# Recognizing a charged helix in a Caballeronia DUF305 protein

A valine, flanked by lysines one helical turn away on either side, marked this site on a DUF305 domain-containing protein from Caballeronia. The starting binder was a 93-residue helical miniprotein. All complexes described here were modelled, so every outcome is a prediction rather than a measurement.

Target sequence: MSKKLSSKMCAAIAAGVVSASLTNAAFAQQPASSPMPGMKMGKESPSGKNPSSQAFMQGRSDMMQHMDVPLTGDADKDFIAGMIPHHQGAIEMAKIELKYGKDPQARKMAENIVAEQKKEIVEMKKWQEKRGVK

Starting binder: SETERIIAELRDLRDQVQEFKDSGSDDKDLLDDLIDQAVELSDQAQALYNAIMAEIDSAPDPNSPYGVAMYLDTRLMTALKIQIFDILDELLS

Predicted starting complex, target first:
């Protein structure tokens, strides 16, 4: 047990909270708790049938669609309006890594990406609110 | 500990935000106060993250049980920041 800091909290809370929160938020909300059978099945080849590949393809498609916002001719407004959905797409890709990925370093990068990108989205939305951009 | 305080304050903040939303209140002063509390709490989590990272960077063995525990603490702070930013996004919606 750590003497001064929250080491006791780290062992129990960090692993459970981070994994559960990010997985539930990603896109497998209440996923029947079944394993990923398609991931372990002997699929012929990566033709887009793999669950993680499907998730990444859908995420890329959704991001491109949401980034296609009308341009106003004001570079500041257009930058912020496009960067919010760009960041949302990056968060979606990070959540896909947290659902399907196994590498500890890649998963930690994904966790950090979710936190930092959400922070920037908040800052960008505050910028819009202060200027009455709705 | 400071971590336990942040967790407790985050829980209290979530309860207040839920009550604000359930009431249908238009109280802009209360909304701004909730936003300010969330921002302050996120800054505290970030400051604790930074302090732990500085300790990790100065430690002789980051792979020791103590070093691993400190890295797990940084992952906890990241998870807390994510929850706080979700609250802020709700309040700004």
């Amino acid at each position: 047990m750590s003497k001064k800091l929250s080491s006791k909290m780290c062992a129990a809370i960090a692993a459970g909270v981070v994994s559960a929160s990010l997985t539930n938020a990603a896109f497998a909300q209440q996923p029947a708790s079944s394993p990923m059978p398609g991931m372990k099945m002997g699929k012929e080849s990566p033709s887009g049938k793999n669950p993680s590949s499907q998730a990444f393809m859908q995420g890329r498609s959704d991001m491109m669609q949401h980034m296609d916002v009308p341009l106003t001719g004001d570079a500041d407004k257009d930058f912020i309006a496009g960067m919010i959905p760009h960041h949302q797409g990056a968060i979606e890709m990070a959540k896909i890594e947290l659902k399907y990925g196994k590498d500890p370093q890649a998963r930690k990068m994904a966790e950090n990406i979710v936190a930092e990108q959400k922070k920037e989205i908040v800052e960008m939305k505050k910028w819009q609110e202060k200027r009455g951009v709705k | 500990s400071e971590t336990e305080r942040i967790i407790a304050e985050l829980r209290d903040l979530r309860d207040q935000v839920q009550e604000f939303k359930d009431s249908g209140s238009d109280d802009k002063d209360l909304l701004d106060d909730l936003i300010d509390q969330a921002v302050e709490l996120s800054d505290q989590a970030q400051a604790l993250y930074n302090a732990i990272m500085a300790e990790i960077d100065s430690a002789p063995d980051p792979n020791s049980p103590y070093g691993v525990a400190m890295y797990l603490d940084t992952r906890l702070m990241t998870a807390l920041k994510i929850q706080i930013f979700d609250i802020l996004d709700e309040l700004l919606s």

The binder's third helix laid Ile82, Phe85, Leu88 and Leu92 along the target surface running from Val114 past that valine, Val122. Binder residues Arg75, Lys81, Asp86 and Asp89 formed salt bridges with the target's Glu111, Glu116, Lys118 and Lys125, respectively. Each mutant carried changes to the incumbent, the best binder so far, and was compared with it.

## Arg75Glu and Lys81Gln

With Arg75Glu and Lys81Gln, predicted affinity fell sharply. These third-helix residues had paired with the target's Glu111 and Glu116, and the mutant had no reliable pose. Losing both positive charges may have been responsible, but their effects could not be separated.

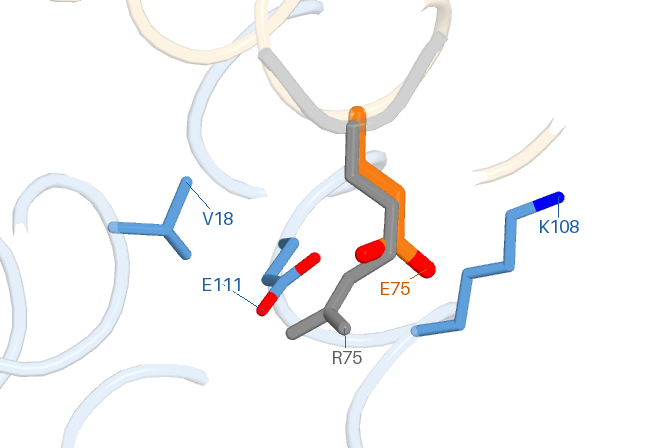
Arg75Glu overlaid on the earlier pose, with the old side chain gray, the new one orange and the target's Val18, Lys108 and Glu111 blue. These views use one predicted model apiece and draw its polar contacts as dashes; only those that persist from model to model count as bonds in the text.

## Asn63Gly and Leu76Glu

The mutant carrying Asn63Gly and Leu76Glu came out far ahead in the prediction and became the incumbent. Loop position 63 made no lasting target contact either way, while position 76, in the third helix, gave up its contact with the target's Ala14. The binder shifted, bringing its Asp32 into a salt bridge with the target's Lys126 and its Ile35 against Val122. This recruitment of the second helix may explain the gain, though neither change could be credited alone.

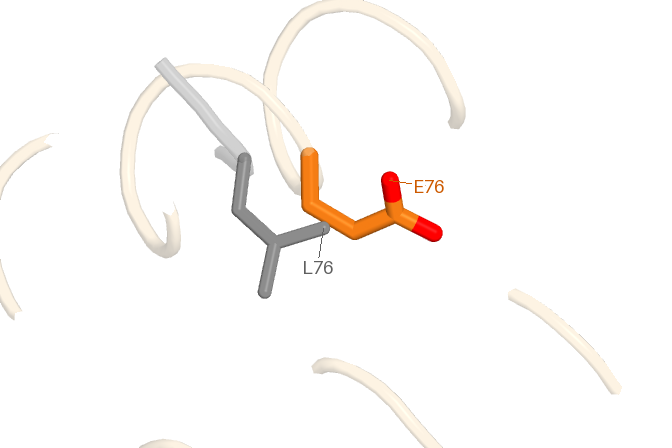
Leu76Glu, with the old binder laid onto the new pose and no target residue near enough to draw.

## Asp43Tyr and Phe85Asp

Together, Asp43Tyr and Phe85Asp were predicted to be very harmful, and no dependable pose emerged. In the second helix, Asp43 had paired with the target's Lys119; in the third, Phe85 had covered Lys118, Lys119 and Val122. Lysine offers a charged tip and a hydrocarbon stem, and this mutant probably lost a partner for each.

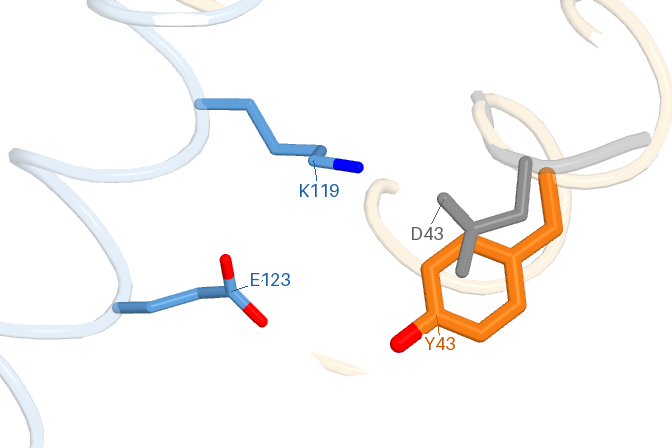
Asp43Tyr overlaid on the earlier pose, near the target's Lys119 and Glu123.

## Ser23Asn and Tyr49Val

Ser23Asn with Tyr49Val left predicted affinity about level, and the incumbent stayed. Position 23, in the first helix, had no regular target partner. Tyr49, in the second, had lain against and hydrogen-bonded to the target's Asn112, whereas valine only grazed Lys108. The tyrosine's contacts therefore seemed dispensable.

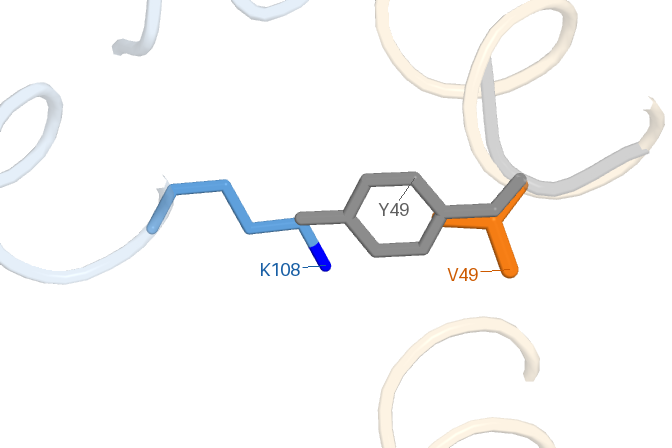
Tyr49Val near the target's Lys108, with the old binder laid onto the new pose.

## Arg75His and Leu92Arg

The Arg75His, Leu92Arg mutant was predicted to bind more weakly. Histidine reduced the salt bridge with the target's Glu111 to a hydrogen bond. At the binder's C-terminal end, arginine left Val122 and Lys125 for Lys126 and a salt bridge with Glu129, while the binder's Asp32 lost its bridge to Lys126. The new ion pair apparently did not repay these losses.

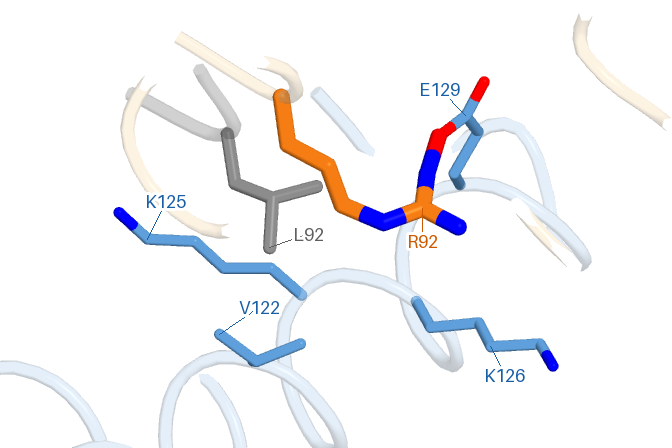
Leu92Arg among the target's Val122, Lys125, Lys126 and Glu129.

## Tyr49Lys and Arg75Glu

Combining Tyr49Lys with Arg75Glu was predicted to be harmless, though not helpful enough to keep. Lysine preserved the hydrogen bond to the target's Asn112, while Glu75 put like charge beside Glu111. The salt bridge there was evidently not essential, casting some suspicion on Lys81Gln in the first mutant, although the background had since changed.

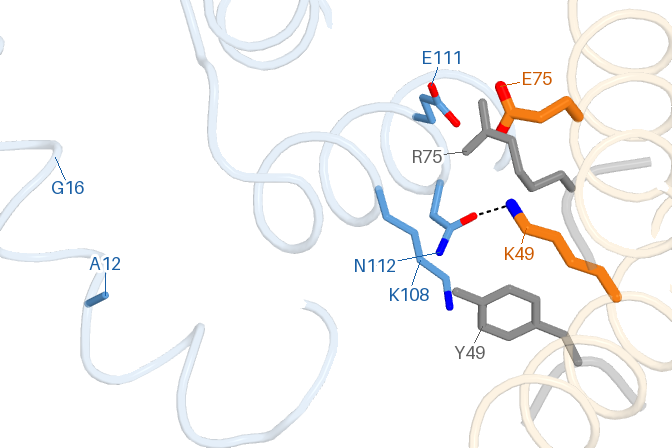
Tyr49Lys and Arg75Glu, with the target's Lys108, Glu111 and Asn112.

## Tyr49Lys and Gly63Gln

Predicted affinity scarcely moved with Tyr49Lys and Gly63Gln, and neither was retained. Lysine again hydrogen-bonded to the target's Asn112 without the ring's packing. Glutamine, like glycine, found no stable partner from the loop, suggesting that position 63 did not require glycine.

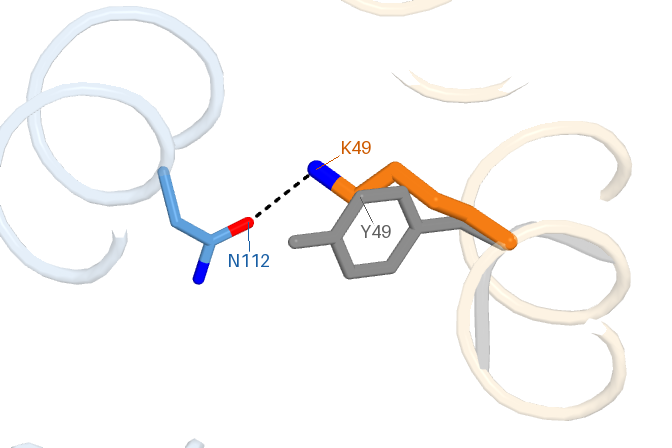
Tyr49Lys beside the target's Asn112, with the old binder laid onto the new pose.

## Asp36Pro and Asp86Asn

Asp36Pro and Asp86Asn came out behind in the prediction. Position 36 lost its salt bridge to the target's Lys126, and proline may also have strained the second helix. Neutral Asn86 merely brushed Lys118, its former ionic partner. The binder's Asp89 picked up that lysine in the shifted pose, apparently without making up the deficit.

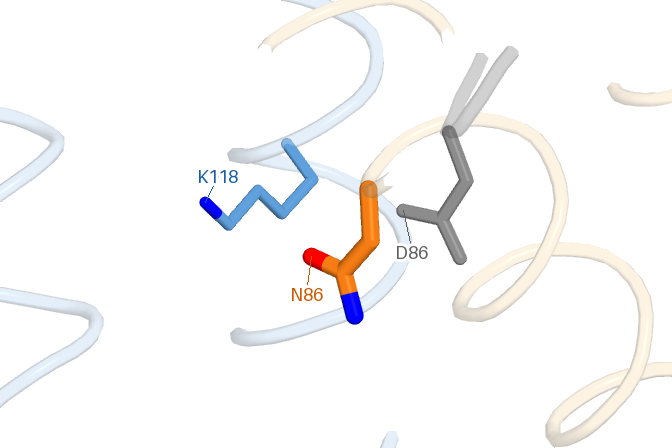
Asp86Asn beside the target's Lys118.

## Ile35Phe and Tyr49Leu

Predicted affinity fell with Ile35Phe and Tyr49Leu. Phenylalanine kept isoleucine's contacts with the target's Val122 and Lys126 and added Glu123, but the binder shifted and its Asp36 lost the bridge to Lys126. Leu49 only skimmed Lys108 and Asn112. Since position 49 had tolerated valine, the bulky ring at 35 was the likelier cause.

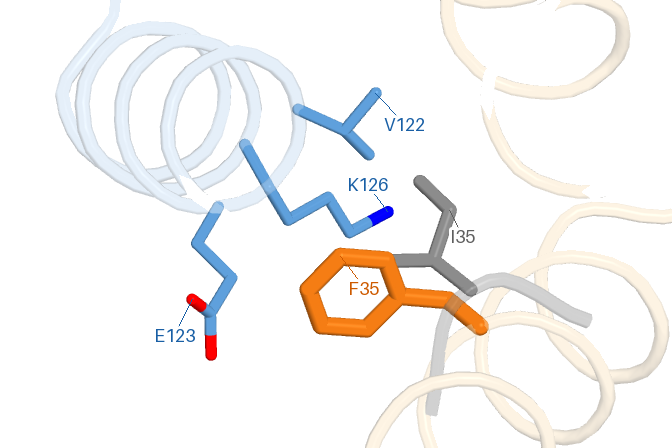
Ile35Phe against the target's Val122, Glu123 and Lys126.

## Tyr49Trp and Val68Ile

Tyr49Trp and Val68Ile finished level with the incumbent in the prediction and were set aside. Tryptophan traded the hydrogen bond to the target's Asn112 for a glancing contact. Position 68, in the third helix, engaged the target consistently with neither side chain.

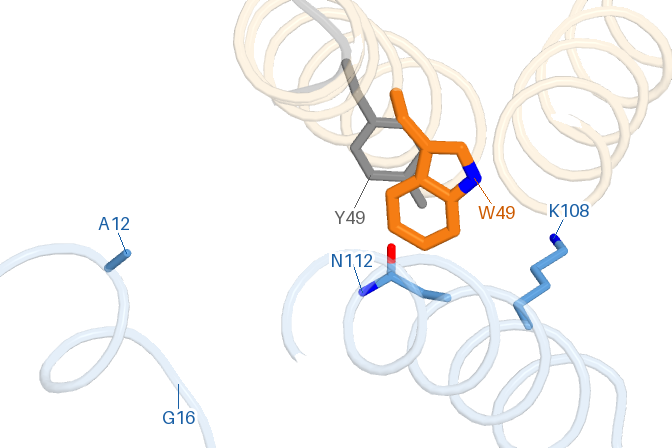
Tyr49Trp near the target's Lys108 and Asn112.

## Ile82Thr and Asp89Arg

With Ile82Thr and Asp89Arg, the binder was predicted to bind far more weakly and could not be placed with confidence. Ile82 had nestled against the target's Val114, Ala115 and Lys118, and Asp89 had paired with Lys125. Threonine offers less nonpolar surface and arginine brings positive charge toward lysines, so either could have disrupted docking.

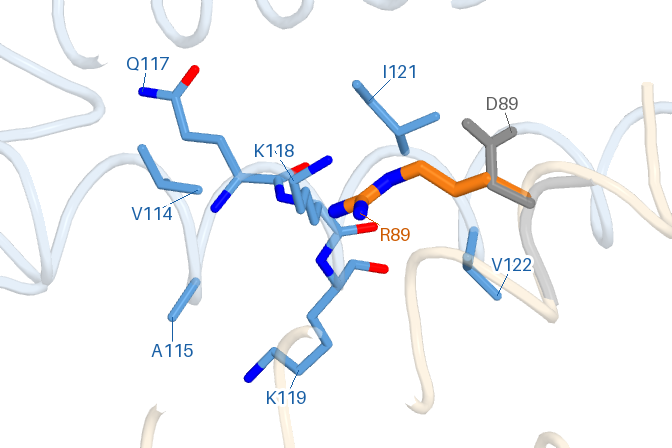
Asp89Arg overlaid on the earlier pose, near the target's Lys118, Ile121 and Val122.

## Ser25Asn and Arg75Glu

Ser25Asn with Arg75Glu was predicted to be helpful, and this mutant became the incumbent. Loop position 25 had no sustained target contact before or after, and Glu75 again faced the like-charged Glu111. As the pose shifted, the binder's Tyr71 and Thr74 reached the target's Lys108, and its Lys81 met Ala115. Those contacts had also appeared in the weaker Arg75His, Leu92Arg mutant, so they did not fully explain the gain.

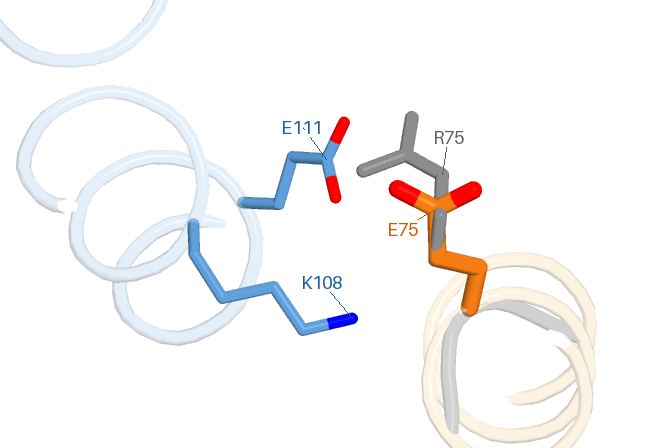
Arg75Glu near the target's Lys108 and Glu111, with the old binder laid onto the new pose.

## Gln46Asn and Asp86Arg

Against the new incumbent, Gln46Asn with Asp86Arg came out behind in the prediction. In the second helix, the shorter amide moved its hydrogen bond from the target's Asn112 to Glu116. Arg86 lost the salt bridge and hardly reached Lys118, which also slipped away from the binder's Ile82. This echoed the Asp86Asn mutant, suggesting that the lysine favored an acidic partner.

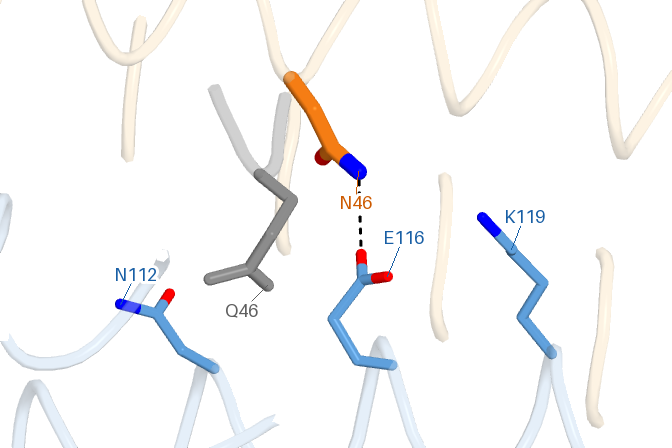
Gln46Asn with the target's Asn112, Glu116 and Lys119.

## Glu4Leu and Ile52Leu

Glu4Leu and Ile52Leu were predicted to be neutral and were not carried forward. These first- and second-helix positions made no persistent target contact before or after, consistent with the flat result.

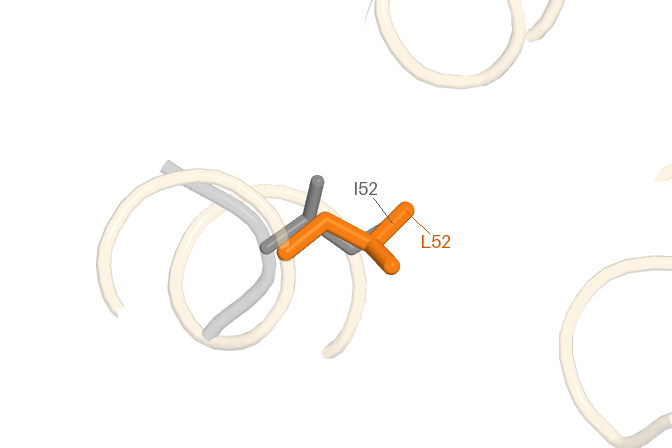
Ile52Leu, with the old binder laid onto the new pose and no target residue within drawing range.

## Ile35Tyr and Pro62Trp

Predicted affinity dropped steeply with Ile35Tyr and Pro62Trp, leaving no trustworthy pose. Ile35 had rested on the target's Val122 and Lys126, and Pro62, in a loop, on Ile13. A ring at 35 again accompanied a loss, perhaps through crowding, but replacing proline could equally have disturbed the loop.

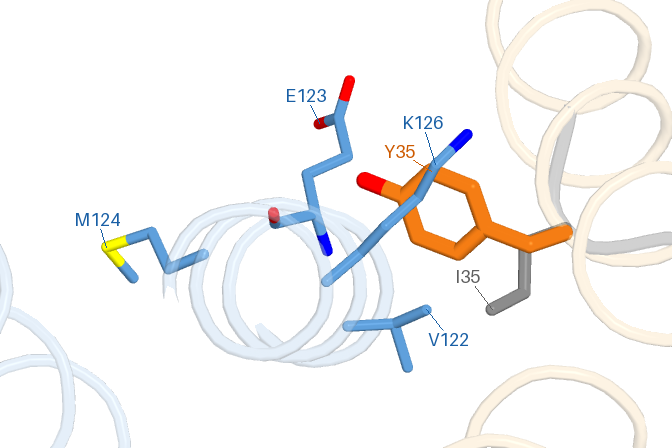
Ile35Tyr overlaid on the earlier pose, near the target's Val122, Glu123 and Lys126.

## Tyr49Trp and Ile52Val

The Tyr49Trp, Ile52Val mutant was predicted to bind about as tightly as the incumbent, which remained. Tryptophan lay against the target's Lys108 and Asn112, as tyrosine had in this background. Position 52 still had no regular target partner.

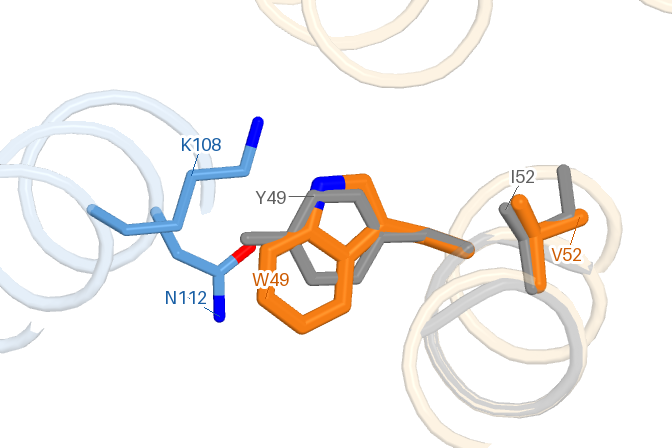
Tyr49Trp and Ile52Val near the target's Lys108 and Asn112, with the old binder laid onto the new pose.

## What the target wanted

The best design carried Ser25Asn, Asn63Gly, Arg75Glu and Leu76Glu. It had a confidently modelled interface and was predicted to bind far more tightly than the start.

Final binder: SETERIIAELRDLRDQVQEFKDSGNDDKDLLDDLIDQAVELSDQAQALYNAIMAEIDSAPDPGSPYGVAMYLDTEEMTALKIQIFDILDELLS

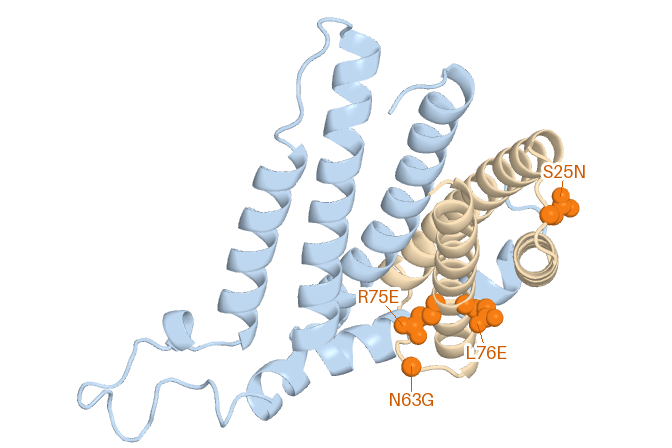
The final complex, with the target pale blue, the binder pale orange and the changed side chains as orange spheres.

Because changes came in pairs, preferences at single positions remained inferences. The predictions favored a nonpolar center, with the binder's Ile35, Phe85, Leu88 and Leu92 around the target's Val122, and its Ile82 on Val114 and Ala115. Around this, they favored acids for the target's lysines: Asp32 and Asp36 for Lys126, Asp43 for Lys119, Asp86 for Lys118 and Asp89 for Lys125. The binder's Lys81 supplied the opposite pairing, with Glu116.

Binder position 49 accepted varied side chains, and position 75 needed no positive charge. The predictions argued against aromatic bulk at 35, polar or charged replacements at 82, 85 and 92, and removing or reversing the negative charges facing the target's lysines.